# Designing a nanobody against UPF0102 protein A2Z10_02540

The target, from Candidatus Azambacteria: MITQKRELGNDGEERAAQYLIAKGYSIVARNWATKFGEIDIIAKKSDGAYVFVEVKTIRSGGFIRPEENITPQKLQRFLRTVEIYLRAERVSDSTPWQIDAITITIDTGGVCDIRHWENINIF

The starting nanobody, numbered sequentially along its chain: QVQLVESGGGLVQPGGSLRLSCAASGSTLSVLLQGWYRQAPGEQRESVASMLESGAASYADSVKGRFTISRDNAKNTVALQMNSLKPEDTAVYYCHAFVSSGGNPKLYWGQGTQVTVSS

Backbone model:
Amino acid sequence: MITQKRELGNDGEERAAQYLIAKGYSIVARNWATKFGEIDIIAKKSDGAYVFVEVKTIRSGGFIRPEENITPQKLQRFLRTVEIYLRAERVSDSTPWQIDAITITIDTGGVCDIRHWENINIF
Amino acid sequence: QVQLVESGGGLVQPGGSLRLSCAASGSTLSVLLQGWYRQAPGEQRESVASMLESGAASYADSVKGRFTISRDNAKNTVALQMNSLKPEDTAVYYCHAFVSSGGNPKLYWGQGTQVTVSS
Repeated sequence: MITQKRELGNDGEERAAQYLIAKGYSIVARNWATKFGEIDIIAKKSDGAYVFVEVKTIRSGGFIRPEENITPQKLQRFLRTVEIYLRAERVSDSTPWQIDAITITIDTGGVCDIRHWENINIF
Repeated sequence: QVQLVESGGGLVQPGGSLRLSCAASGSTLSVLLQGWYRQAPGEQRESVASMLESGAASYADSVKGRFTISRDNAKNTVALQMNSLKPEDTAVYYCHAFVSSGGNPKLYWGQGTQVTVSS
């Protein structure tokens, strides 16, 4: 049971990555982690902007705006991770960035909905 | 404790420009993110432009190409240059700063400055 839930979560992230590729994004990294935190998907738009993506799994019937449940502590960890990534990859500070969320809705039959929240309001 | 004070708002005709400024005062150790939000009557606040500590900027789709965020470290200010203004840009604009000090991050907001775009 727990193993199946974790496997569905991994399948959800894969579906999010495939969704982004279909929209013309390129995937640069997945599960990029530091001692401060982890970014689920790092992608680039066709114009070169970096997109830092949080993937959330939701049970069918639920609805949550991603930004409404982010705590200051979680946001601090995420932003530090983004900064470490940009420095480690020597990304120019003239290169735009944004934070997106993808919600994967799951029911008993698996993934039944994917929503992409671009450039989310973090506060 | 940090205080943020916005200035530069006002009334402008469509197609015009304004430059908002945000001066920070008080003790500031590390700024993770700073930028601008706006709120139109009856709506929720929305992000307009933000800048990471590195200087990398993020913009709402509705303002890309028209607005530019910049930082003047010598004056401890953040500015928002707003060009090609439209009536839908009418809102109260809030400066914000997300500051890390050890393990206790804090969010600071300015009191807001009104921007009105109408003929």

All structures and binding outcomes here are model predictions rather than experimental measurements.

## CDR2 near the target's Trp97 and Glu83

Problem: The starting nanobody is our working design. What does S58I, in CDR2, do to it?

Solution: It brings a large predicted loss. Ser58 lies against the target's Trp97 and hydrogen-bonds to its backbone and to Asn119. Isoleucine has no hydroxyl to make such bonds, which may be why the model cannot place the mutant confidently.

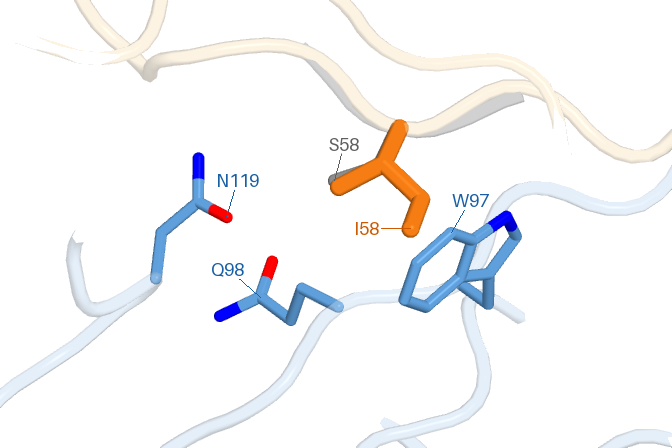
S58I overlaid on the earlier pose near target Trp97 and Asn119, with the old side chain gray, the new one orange and the target blue. The close-ups each come from a single predicted structure, whose polar contacts are dashed; the text goes by what most predictions agree on, which may be fewer bonds.

Problem: How does L52I, an exchange of isomers in CDR2, fare?

Solution: Predicted binding is much weaker. Leu52 rests against the target's Glu83 and Trp97, whereas the mutant has no reliable placement. Isoleucine branches closer to the backbone, so shape may matter here as well as hydrophobicity.

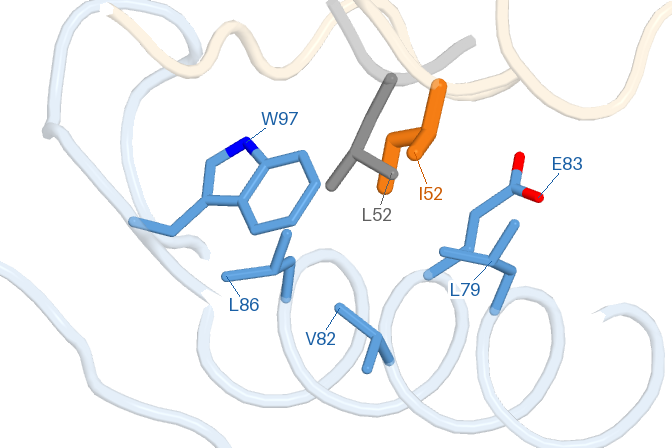
L52I among target Leu79, Glu83 and Trp97.

Problem: What follows from reversing a CDR2 charge with E53R?

Solution: The edit is predicted to be strongly deleterious. Glu53 hydrogen-bonds through its backbone to the target's Glu83, placing two negative charges close together. Arginine looks like a natural partner, yet no trustworthy pose emerges, and the contacts do not explain why.

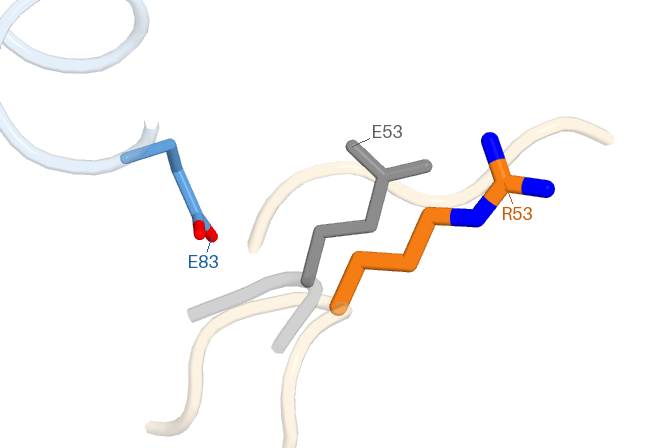
E53R overlaid on the earlier pose beside target Glu83.

## Leucines across the three loops

Problem: What happens when L32W enlarges a CDR1 side chain?

Solution: The mutant is less likely to bind, by the model. Leu32 leans on Gln76 in a target helix. With tryptophan the pose becomes uncertain, perhaps because the broad ring fits that surface poorly.

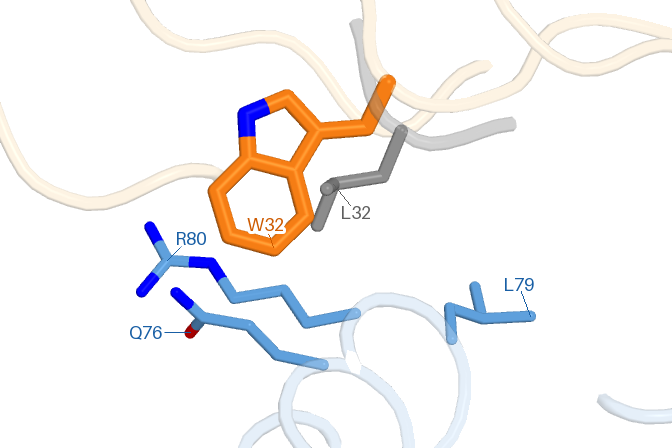
L32W overlaid on the earlier pose near target Gln76, Leu79 and Arg80.

Problem: What if L52K puts a positive charge into CDR2?

Solution: It is predicted to destabilize the complex severely. Lysine could in principle pair with the target's Glu83, but no convincing arrangement appears. A flexible, charged chain probably cannot reproduce leucine's fit against the target's Trp97.

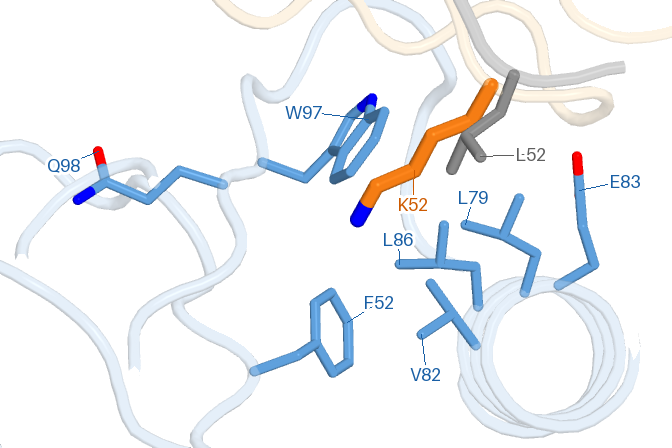
L52K overlaid on the earlier pose near target Glu83 and Trp97.

Problem: And the smaller side chain of L52V?

Solution: This is a large predicted loss, with no dependable pose. Valine may be too short to span the target's Glu83 and Trp97. Together, the isoleucine, lysine and valine mutants suggest a site that favors leucine's particular shape.

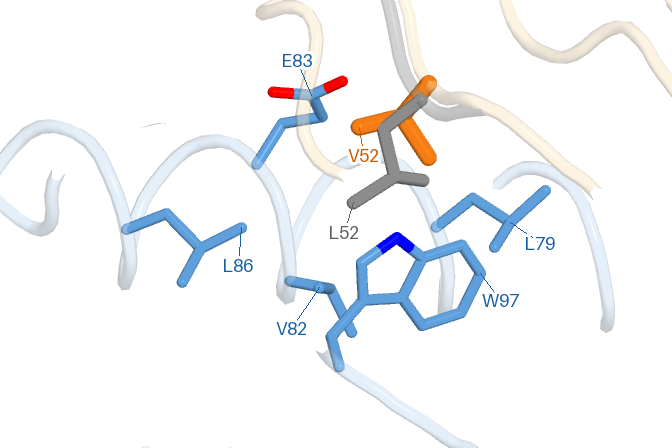
L52V overlaid on the earlier pose near target Leu79, Glu83 and Trp97.

Problem: How does CDR3 respond to L107P?

Solution: Predicted binding is weaker. Leu107 touches Phe123, the target's last residue, while the mutant's position is unresolved. Proline shortens the nonpolar reach and constrains the backbone, and either could be responsible.

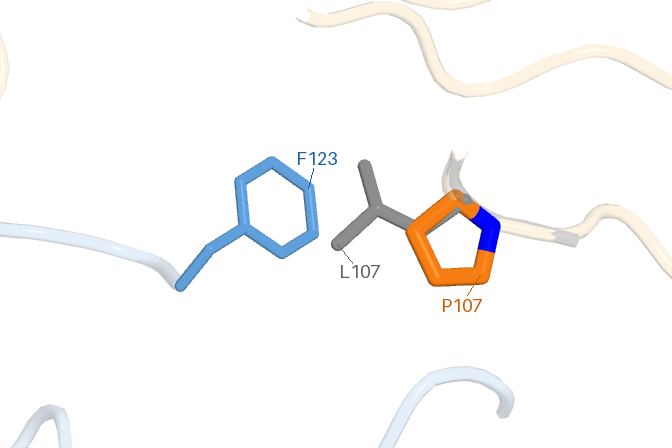
L107P overlaid on the earlier pose beside target Phe123.

## The turn of CDR2

Problem: What comes of adding a ring to CDR2 with G55F?

Solution: The mutant is far less likely to bind, by the model, and cannot be positioned with confidence. Gly55 only grazes the target's Asp93, so little direct contact is at stake. The turn may need glycine's flexibility, or lack room for a ring.

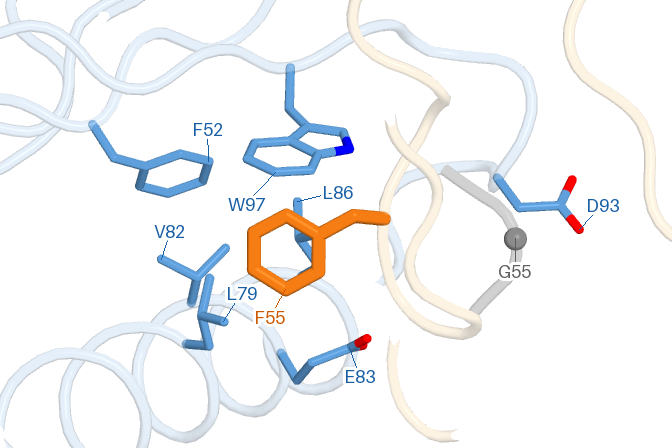
G55F overlaid on the earlier pose near target Leu86, Asp93 and Trp97.

Problem: What about S54W, one position earlier?

Solution: The predicted loss is large. Ser54 hydrogen-bonds to the target's Glu83 through both backbone and side chain. Tryptophan removes the hydroxyl and adds bulk, plausibly disrupting that grip, and leaves the pose in doubt.

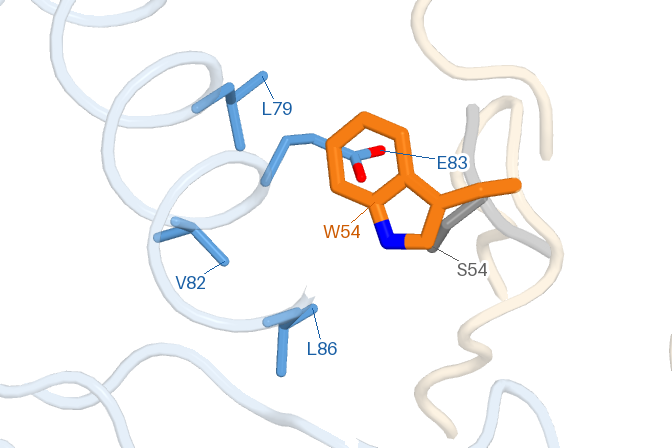
S54W overlaid on the earlier pose near target Glu83 and Leu86.

Problem: How does A56Y, also in CDR2, compare?

Solution: It is a predicted gain and becomes the working design. Ala56 offers only a backbone hydrogen bond to the target's Trp97. Tyr56 keeps it, settles against the target's Leu86, Val91 and Asp93, and hydrogen-bonds to the Val91 backbone. The ring appears to cover an unused, partly hydrophobic patch while the hydroxyl finds a polar partner.

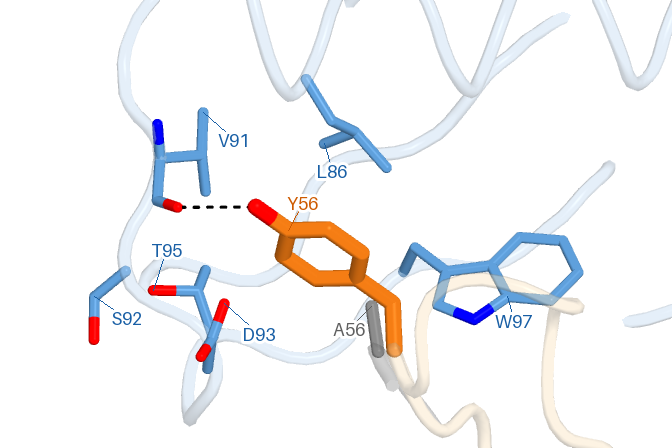
A56Y among target Leu86, Val91, Asp93 and Trp97.

## CDR3 and CDR1

Problem: With Tyr56 in place, what does L107N do in CDR3?

Solution: Predicted binding is much weaker, and the pose is unreliable. In the working design, Leu107 meets the target's Ile122 and Phe123. A polar amide probably suits them poorly, and neither asparagine nor proline offers leucine's nonpolar reach.

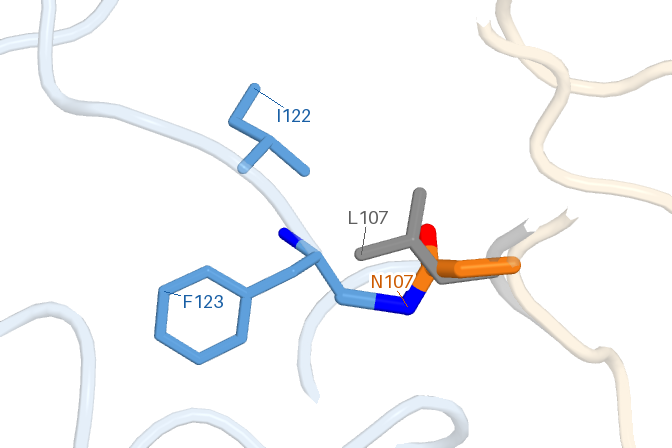
L107N beside target Ile122 and Phe123.

Problem: What is the effect of L33Y in CDR1?

Solution: It is predicted to be strongly deleterious. Leu33 sits among the target's Leu79, Trp97 and Ile122. Tyr33 keeps Leu79 and reaches Phe123 but loses the other two, suggesting a poorer fit in this hydrophobic cluster. Binder Tyr56 gains contacts with the target's Leu86 backbone and Ser92, apparently without compensating.

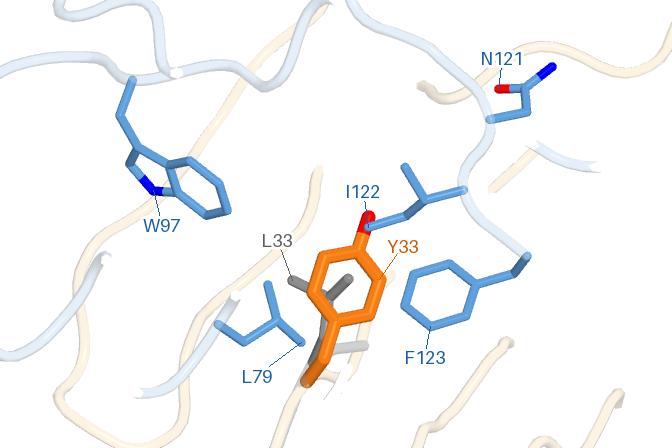
L33Y among target Leu79, Trp97, Ile122 and Phe123.

Problem: What happens when S100D adds a negative charge to CDR3?

Solution: The edit is predicted to stabilize the complex, and it joins A56Y in the working design. Ser100 only brushes the target's Gln76 in the A56Y design. Asp100 hydrogen-bonds to it and forms a salt bridge with the target's Arg80, the likely source of the gain.

Elsewhere, binder Tyr37, Ser47 and Tyr56 gain hydrogen bonds to target Phe123, Asn121 and Leu86, respectively, while binder Gln44 loses one to target Arg65. These shifts may also contribute.

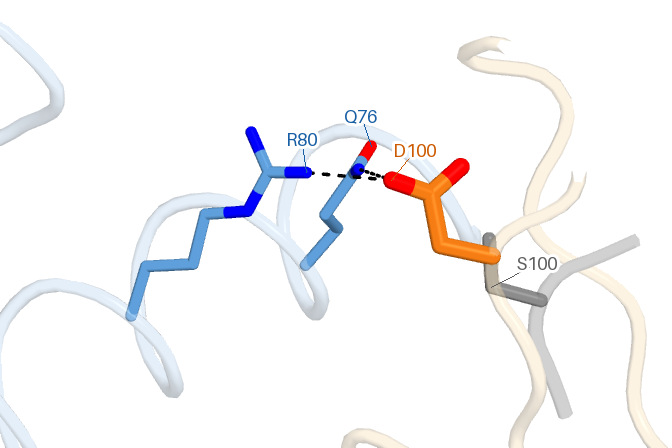
S100D beside target Gln76 and Arg80.

## CDR2 between the target's strand and helix

Problem: How does the design carrying Tyr56 and Asp100 take A57N in CDR2?

Solution: The result is a predicted loss. Ala57 pairs its backbone with that of Trp97 in a target strand, and Asn57 keeps the same hydrogen bonds. The amide adds no contact, and the contacts leave the decline unexplained.

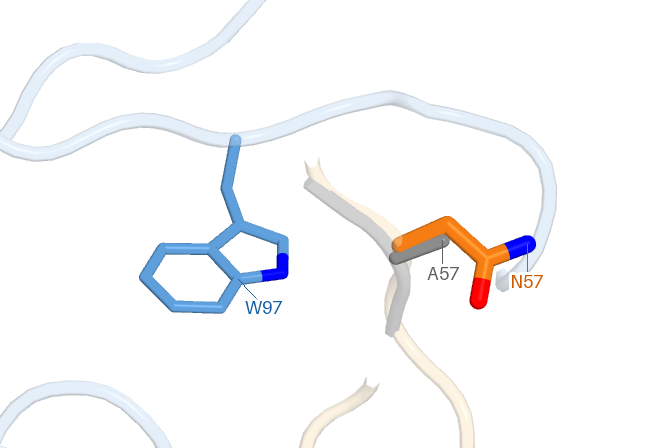
A57N beside target Trp97.

Problem: What if E53N removes a CDR2 charge?

Solution: This is predicted to be neutral, so the working design keeps Glu53. Asn53 escapes the repulsion from the target's Glu83, but loses the backbone hydrogen bond and hardly touches that residue. The two effects may cancel. As with arginine, removing the like charge brings no predicted benefit.

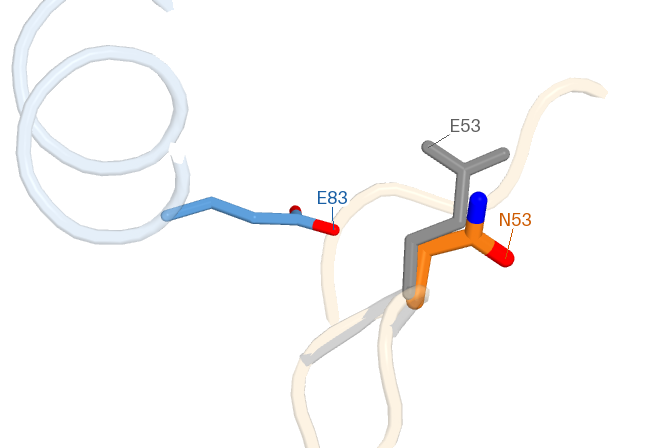
E53N beside target Glu83.

Problem: Finally in CDR2 order of play aside, what does Y56V do?

Solution: Predicted binding is much weaker. Val56 touches the target's Leu86 and Trp97 and keeps the backbone bond to Trp97. It loses tyrosine's packing against target Val91, Ser92 and Asp93, and its hydrogen bonds to the Leu86 and Val91 backbones. New contacts from binder Tyr37 and Arg45 to target Asn121 do not make up the difference. Like alanine, valine seems too short for this patch, and it has no hydroxyl.

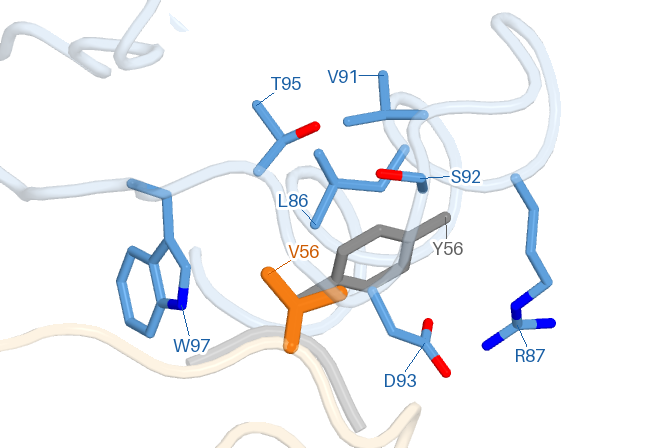
Y56V among target Leu86, Val91, Ser92, Asp93 and Trp97.

## The whole interface

The best design carries A56Y and S100D, with a confidently modelled interface and much stronger predicted binding than the start: QVQLVESGGGLVQPGGSLRLSCAASGSTLSVLLQGWYRQAPGEQRESVASMLESGYASYADSVKGRFTISRDNAKNTVALQMNSLKPEDTAVYYCHAFVDSGGNPKLYWGQGTQVTVSS

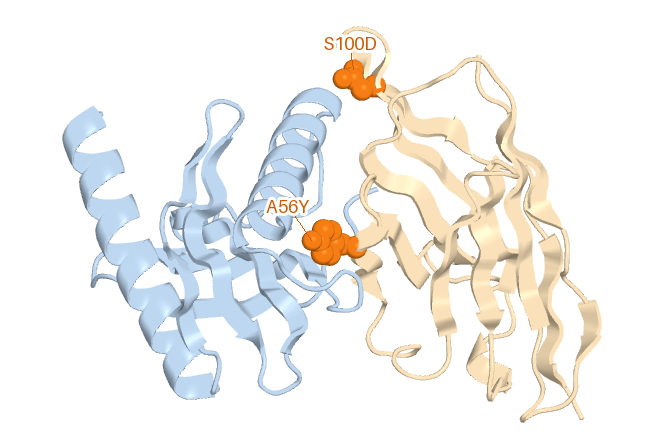
The final complex, with the target pale blue, the binder pale orange and the changed side chains as orange spheres.

The predictions favor a binder that covers the target's Leu79, Trp97 and Phe123 with well-fitted nonpolar side chains. Keep leucine at binder positions 33, 52 and 107, and at 32 beside target Gln76. Binder Tyr37, His96, Phe98 and Trp109 also meet Phe123, and Pro105 meets the Gln76 helix, though these positions are untested.

In CDR2, the model prefers small residues at 54, 55, 57 and 58, with serine hydroxyls serving target Glu83 and the Trp97 backbone. Position 56 favors tyrosine, which both packs and hydrogen-bonds around target Leu86 and Val91. In CDR3, position 100 favors aspartate facing target Gln76 and Arg80.

The predictions argue against large rings at binder positions 32, 33, 54 and 55, against reshaping Leu52, and against proline or asparagine at 107. They also disfavor arginine at 53 and lysine at 52, however inviting the target's Glu83 looks.